# Shaping an antibody against a RidA family protein

The target is a RidA family protein from Hyphomicrobiales. Its binding site spans exposed strands and the helices and loops around them. All structures and binding effects here are computed, and none has been tested experimentally.

Target sequence: MTGQAKVDDTLLADAAYLPGQVANLTRGASVTAQTNEILERINDMLLREGTDKSEIILANIWLRDLASFEEMNRVWGAWMPDGGTPRRATFEDKNLPPMCAVRIDVAASRKSGGRQIF

Starting antibody Fv: VH: EVQLVQSGAEVKKPGESLKISCKGSGYTFTSYWIGWVRQMPGKGLEWMGDIAPKNSFKTYSEKFKVQVTISADKSISTAYLQWSSLKASDTAMYYCARYANDDPLKSITGLDYWGQGTLVTVSS VL: DIVMTQTPLSLSVTPGQPASISCRSSQSLDYSADFGQLHWYLQKPGQSPQLLIYKVSNRYSGVPDRFSGSGSGTDFTLKISRVEAEDVGVYYCSQLTLLPLTFGQGTKVEIK

In silico complex, binder last:
Amino acid sequence: MTGQAKVDDTLLADAAYLPGQVANLTRGASVTAQTNEILERINDMLLREGTDKSEIILANIWLRDLASFEEMNRVWGAWMPDGGTPRRATFEDKNLPPMCAVRIDVAASRKSGGRQIF
Amino acid sequence: EVQLVQSGAEVKKPGESLKISCKGSGYTFTSYWIGWVRQMPGKGLEWMGDIAPKNSFKTYSEKFKVQVTISADKSISTAYLQWSSLKASDTAMYYCARYANDDPLKSITGLDYWGQGTLVTVSS
Amino acid sequence: DIVMTQTPLSLSVTPGQPASISCRSSQSLDYSADFGQLHWYLQKPGQSPQLLIYKVSNRYSGVPDRFSGSGSGTDFTLKISRVEAEDVGVYYCSQLTLLPLTFGQGTKVEIK
Repeated sequence: MTGQAKVDDTLLADAAYLPGQVANLTRGASVTAQTNEILERINDMLLREGTDKSEIILANIWLRDLASFEEMNRVWGAWMPDGGTPRRATFEDKNLPPMCAVRIDVAASRKSGGRQIF
Repeated sequence: EVQLVQSGAEVKKPGESLKISCKGSGYTFTSYWIGWVRQMPGKGLEWMGDIAPKNSFKTYSEKFKVQVTISADKSISTAYLQWSSLKASDTAMYYCARYANDDPLKSITGLDYWGQGTLVTVSS
Repeated sequence: DIVMTQTPLSLSVTPGQPASISCRSSQSLDYSADFGQLHWYLQKPGQSPQLLIYKVSNRYSGVPDRFSGSGSGTDFTLKISRVEAEDVGVYYCSQLTLLPLTFGQGTKVEIK
């Protein structure tokens, strides 16, 4: 597990966690296309959890090749709102699933106006 | 002018509680994470944890997570570090510090502004 | 946890001479300087720490250009091209790549 970051269980106590997001439809396509697909899925998943991308507190990004960093980061930067930025780390992982160039984990805080779960 | 102003020095006995404060000014408080760093007398820096004041999400060092509570009151731009039962080994300087935001990465980065420190002395 | 190891722990420098401080991490911190979360701080006597270099090689605002940072992977270096009296204090490297955030032990720089 070279360079892999693990999400701390303490960090996840108050958050919605979306592990291991990789492209499905755009496998084999550009890093831009794969990153866009992943981020759109994350957006939809967060909305179903009653939160949104402005509440992201943690992101871990794995790239098959770090040479793709600037391409991935351009998509990320255009997608993320300004201010209140998360803790983020990007690593290389040569062992991503076949034809996947990007994997993204996120954790987002749950909105305080949401329901208490008993 | 960005400032982090901490509460004054404290002299306490073992078993007493304590809450120290860090007030941020000169910037939008909820846009920046606040970290807490301990420096024991004559020693180096130790990260204790941090808080995102926007949503009060907290991160703790495993060493400190059962010893202290980190909190913030964004209505008065203040972060807090709190002990329920102090020990003599808690004698140290405690700093709050603000994480810079890396605009191209849209992520936090290094600690760019530091409070003046709060000296906590715990002795019988 | 990622252990940050600084060498030397103490350094006495003649004014105007260069100084070099090494910081080694127990695991890789970055895959390039563009997104490595390796930072350098200076704590002058009696003062709070201050940020000098962020993300390996970027000088923070107001930091003189005699300070430079370099490195990748596990090996990082802070250089002071010409040490001045105001540069005395303890230098810390730190990493933010993986939790917990960790600091090196510090390198005390003195003028001899």

H: and L: mark the antibody's heavy and light chains, while target residues have no prefix. Numbering is sequential along each chain. Initially, H:Asp50 forms a salt bridge with Arg87, CDR-H3 reaches Trp76 and Arg88, and CDR-L1 meets Phe69 and Phe91.

## The light-chain loops

Q: What does L:Y31N do in CDR-L1?

A: Predicted binding is essentially unchanged, so the starting design stays. The smaller asparagine still rests against Phe91, suggesting that the tyrosine ring is dispensable, although L:Phe35 loses contact with Phe69.

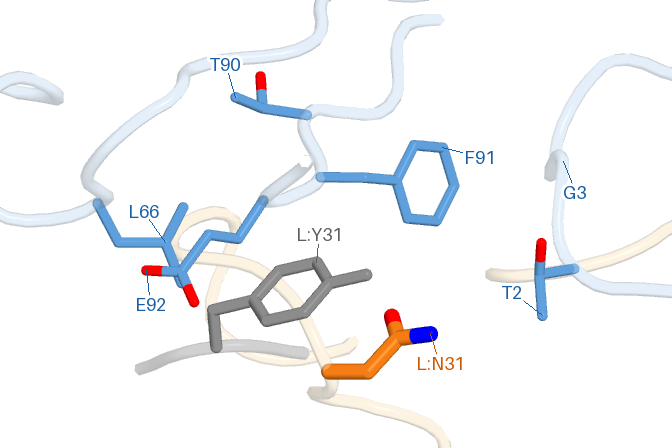
L:Y31N near Phe91, with the old side chain gray, the new one orange and target residues blue. Each close-up shows one of several predicted models, with close polar atoms joined by dashes; a bond that most other predictions lack is treated as absent in the text.

Q: What if L:Y31N comes with L:S32T and, in CDR-L3, L:P100Q?

A: The trio is predicted to boost binding and becomes the running best. L:Thr32 hydrogen-bonds to the Thr90 backbone, where serine had no lasting contact. L:Asn31 only grazes Phe91 and its neighbours, and L:Gln100 newly brushes Arg87. The added bond to the strand may help, but its contribution is not isolated.

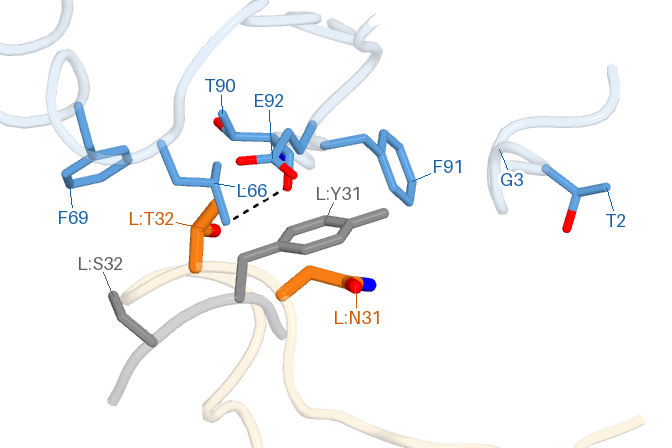
L:Y31N and L:S32T beside Thr90 and Phe91.

Q: How does L:L98P fare in CDR-L3?

A: It is predicted to diminish binding and is dropped. Proline keeps the backbone hydrogen bond to Arg87 and touches Arg88 and Ala89, but gives up leucine's packing against Ala5, Leu58 and Arg87. Leucine's longer reach probably fills this patch better.

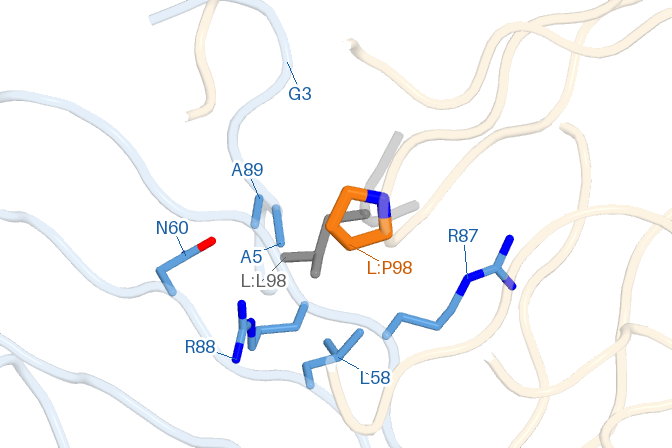
L:L98P among Ala5, Leu58 and Arg87.

## Around the strand from Arg87 to Thr90

Q: What follows from H:P104G in CDR-H3?

A: A large boost in binding is predicted, making this the running best. Glycine retains proline's backbone hydrogen bond to Asn73. Elsewhere, H:Lys106 gains packing against Arg88 and L:Thr32 against Phe91, while other contacts disappear, including that of H:Leu105 with Phe69. A freer backbone may let the loop settle, though the contacts alone do not explain so large a change.

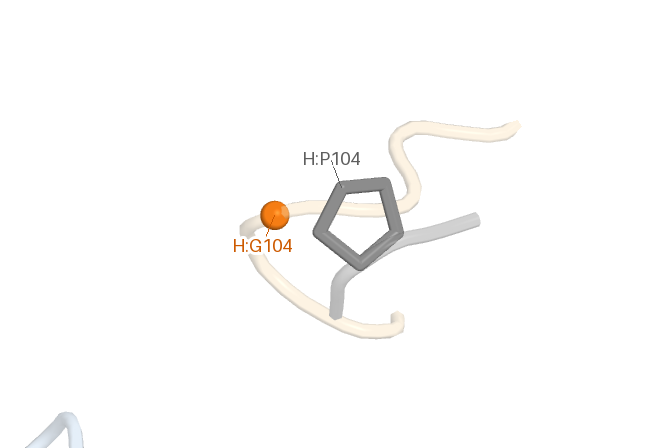
H:P104G, with no target residue near enough to draw.

Q: What happens with H:T59I and L:A33I together?

A: They are predicted to boost binding, and both join the running best. H:Ile59 replaces threonine's hydrogen bond to Arg87 with packing. L:Ile33 keeps alanine's backbone bond to Thr90 and its Phe69 contact, while its other packing moves from Thr90 to Leu66. A larger nonpolar side chain plausibly suits those hydrophobic helix residues, but either substitution could be responsible.

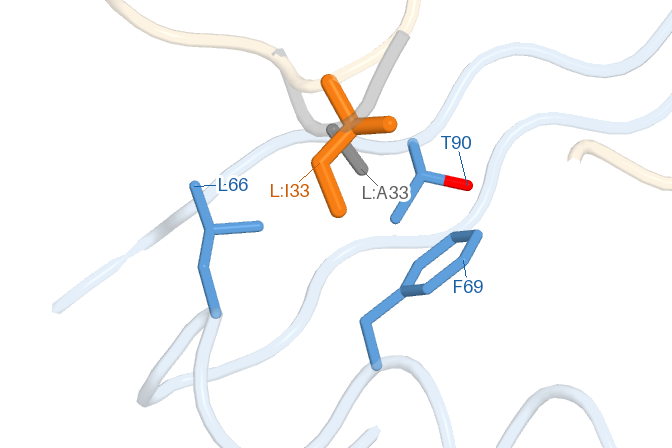
L:A33I beside Leu66, Phe69 and Thr90.

Q: How do H:K106W, H:I108E and L:D34F affect the interface?

A: This design is predicted to diminish binding sharply and is set aside. Tryptophan keeps lysine's Arg88 contact but trades Trp76 for Phe69 and Asn73. Glutamate loses isoleucine's packing against Arg87 and finds no stable partner. L:Phe34 merely skims Phe91, whereas aspartate hydrogen-bonded to the Ala89 and Thr90 backbones. The antibody also shifts position, perhaps because its hold on the strand loosens in two places.

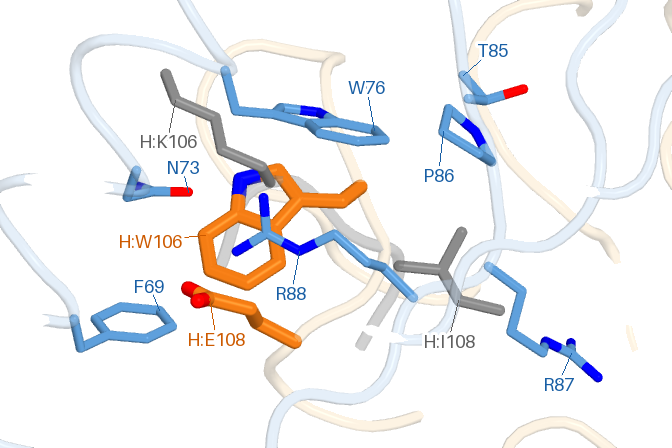
H:K106W and H:I108E near Trp76, Arg87 and Arg88.

Q: What about H:T30L with H:W33Y in CDR-H1?

A: Binding is predicted to diminish greatly, so neither is kept. Leucine loses threonine's faint contact with Gly84. Tyrosine lies against Arg87 as tryptophan did, but hydrogen-bonds to the backbone of Arg87 instead of Thr85. H:Asn101 also loses its bond to Thr85, so anchoring that target loop may matter.

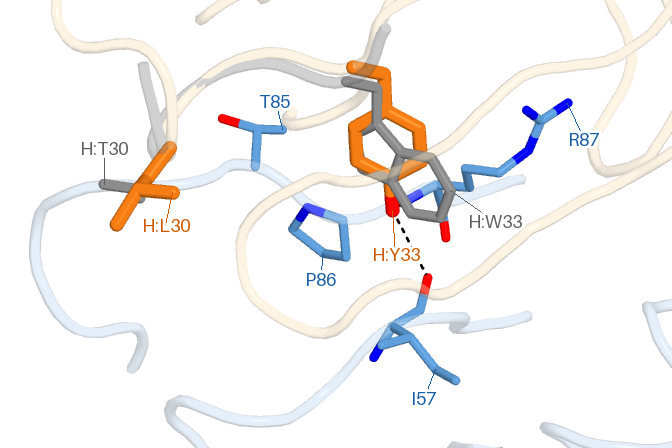
H:W33Y and H:T30L, shown with Ile57, Thr85 and Arg87.

Q: What comes of pairing H:D50K with L:L99V?

A: The pair is predicted to diminish binding severely and is discarded. In the running best, H:Asp50 pairs with Arg87, and L:Leu99 touches Leu11 and Leu58. The variant cannot be placed reliably, so its contacts are unknown. Repulsion between lysine and Arg87 is plausible, though the shorter valine may contribute.

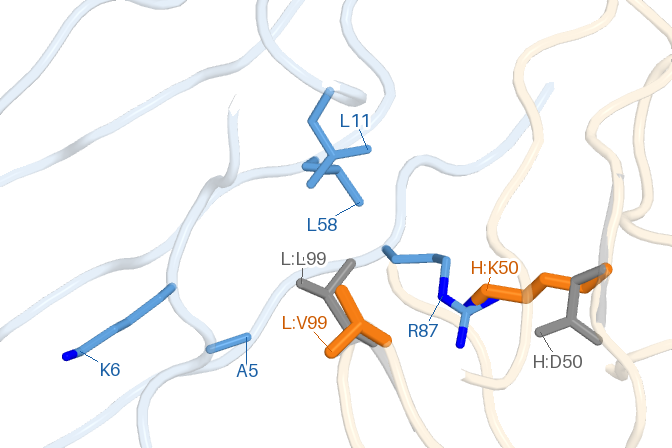
L:L99V and H:D50K laid onto the earlier design's pose, near Leu11, Leu58 and Arg87.

Q: And H:D50Y alone?

A: It too is predicted to diminish binding greatly, and aspartate stays. Again no dependable binding arrangement emerges. Bulky, neutral tyrosine cannot form the salt bridge, so both designs are consistent with Arg87 favoring a compact acidic partner.

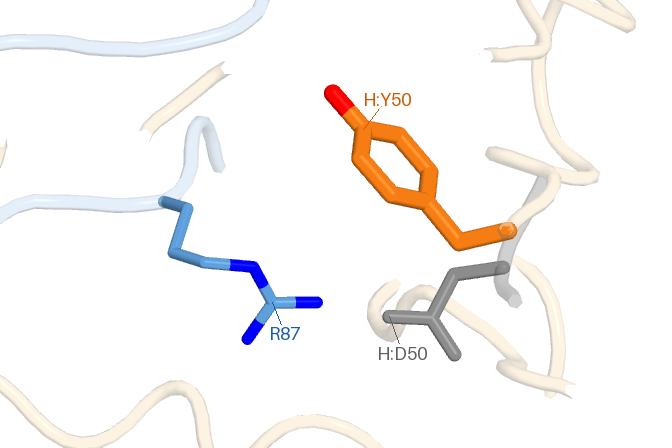
H:D50Y beside Arg87.

Q: What do H:L105G and H:I108P do to CDR-H3?

A: They are predicted to diminish binding markedly and are not retained. Glycine loses leucine's backbone hydrogen bond to Arg88, while proline preserves packing against Arg87. H:Lys106 and H:Ser107 also stop packing against Arg88. Altered backbone flexibility may reshape the loop, outweighing a new salt bridge from L:Asp34 to Arg88.

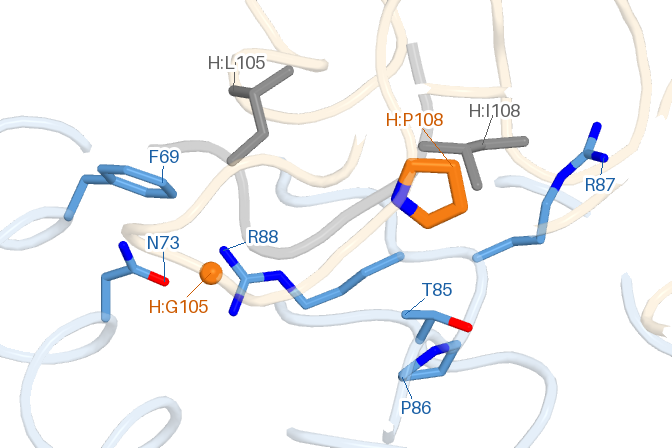
H:I108P and H:L105G near Phe69, Arg87 and Arg88.

## The flanks near Leu11 and Phe69

Q: What is the effect of H:K58T in CDR-H2?

A: Predicted binding holds level, and the running best stands. Both residues only brush Leu11, which fits a peripheral position. H:Glu62 no longer sits close to the similarly charged Asp8, without evident benefit.

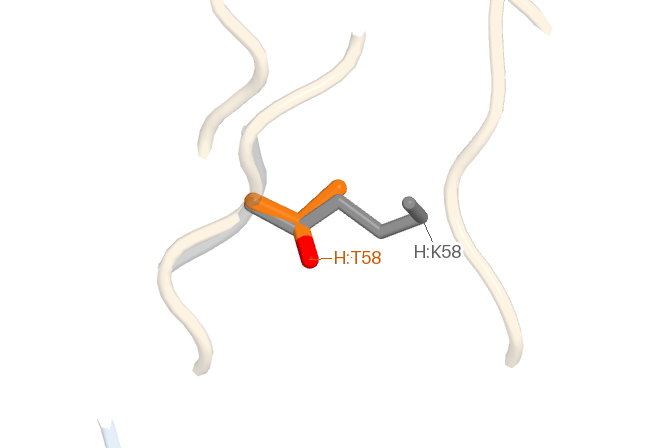
H:K58T, with no target residue close enough to show.

Q: How does CDR-L3 respond to L:L99Y?

A: Little changes in predicted binding, so leucine remains. Tyrosine keeps the Leu11 contact, adds Val7 and Asp8, and hydrogen-bonds to the Lys6 backbone. However, both this position and L:Leu98 lose their packing against Leu58, so gains and losses may cancel.

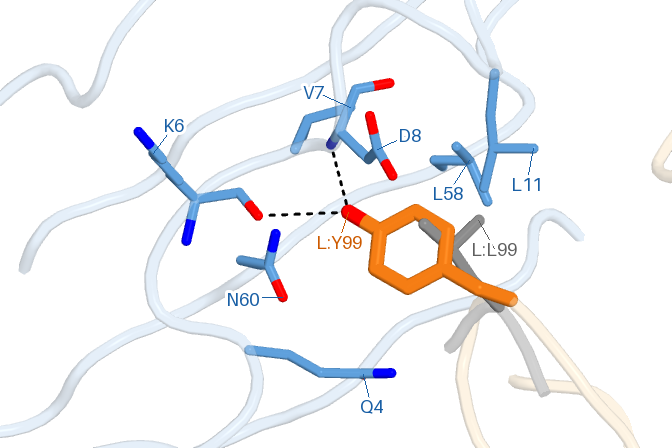
L:L99Y among Lys6, Val7, Asp8, Leu11 and Leu58.

Q: Where do H:S31E and H:L105F lead?

A: Together they are predicted to diminish binding and are left out. Glutamate settles against Gly83, which serine only grazed. Phenylalanine retains the backbone bond to Arg88 and adds packing against Phe69. H:Phe57 loses Asp14, but contacts mostly increase and do not readily explain the result.

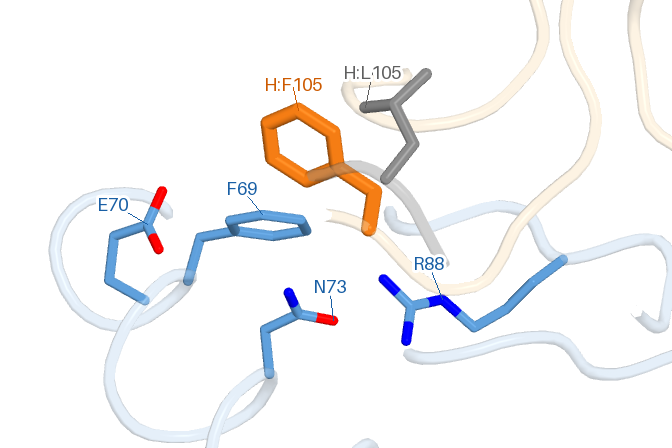
H:L105F near Phe69, Asn73 and Arg88.

Q: What results from H:F57Y with L:L98A?

A: This pair is predicted to diminish binding steeply and is not adopted. Tyrosine hydrogen-bonds to the Leu11 backbone and touches Ala15, Ile57 and Ser109, losing phenylalanine's packing against Leu11, Asp14 and Leu58. Alanine keeps Leu58 and the backbone bond to Arg87, but loses leucine's packing against Ala5 and Arg87 through Ala89. Reduced nonpolar coverage at either position could be the cause.

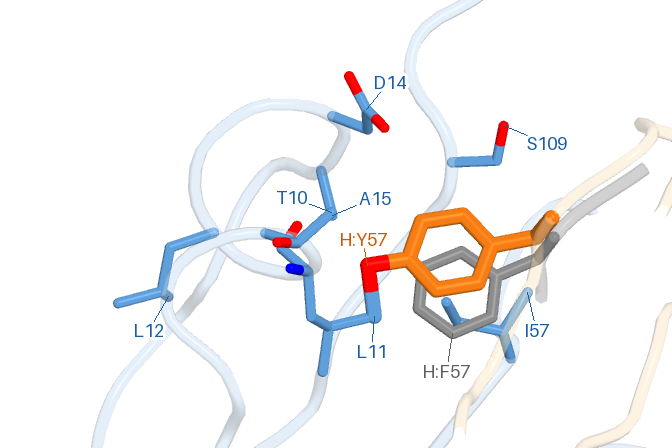
H:F57Y among Leu11, Asp14, Ala15, Ile57 and Ser109.

## The whole interface

The overall best design carries L:Y31N, L:S32T, L:P100Q, H:P104G, H:T59I and L:A33I. Together they are predicted to boost binding greatly over the start, with a confidently modelled interface.

Final sequence: VH: EVQLVQSGAEVKKPGESLKISCKGSGYTFTSYWIGWVRQMPGKGLEWMGDIAPKNSFKIYSEKFKVQVTISADKSISTAYLQWSSLKASDTAMYYCARYANDDGLKSITGLDYWGQGTLVTVSS VL: DIVMTQTPLSLSVTPGQPASISCRSSQSLDNTIDFGQLHWYLQKPGQSPQLLIYKVSNRYSGVPDRFSGSGSGTDFTLKISRVEAEDVGVYYCSQLTLLQLTFGQGTKVEIK

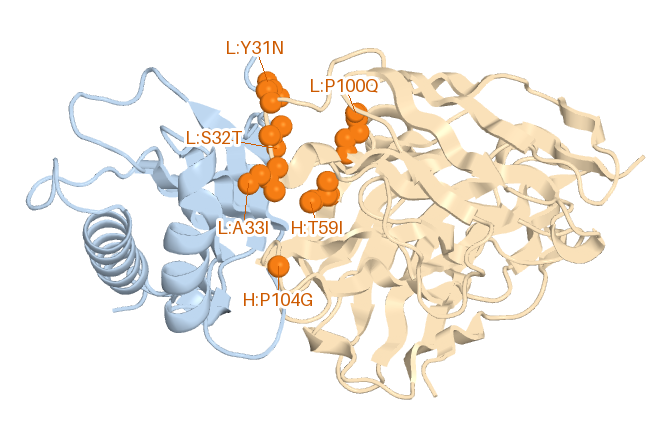
The final complex, with the target pale blue, the antibody pale orange and substituted side chains as orange spheres.

The predictions favor a binder that grips the strand from Arg87 to Thr90. Acidic H:Asp50 pairs with Arg87, while H:Trp33, H:Ile59, H:Ile108 and L:Leu98 supply nonpolar packing around it. Hydrogen bonds continue along the strand from H:Ser107, L:Asp34 and the backbones of H:Leu105 and L:Ile33. Flexible glycine at H:104 is the clearest single gain.

On the flanks, the favored design sets hydrophobic H:Phe57 against Leu11, Ile57 and Leu58, and L:Ile33 against Leu66 and Phe69. Positions L:31, H:58 and L:99 each tolerate the single substitution tried.

The predictions argue against removing the acid at H:50 or replacing L:Leu98 with a shorter residue. With less certainty, since those substitutions come in groups, they also disfavor disturbing H:Trp33, H:Phe57, L:Asp34 or the stretch from H:Leu105 to H:Ile108.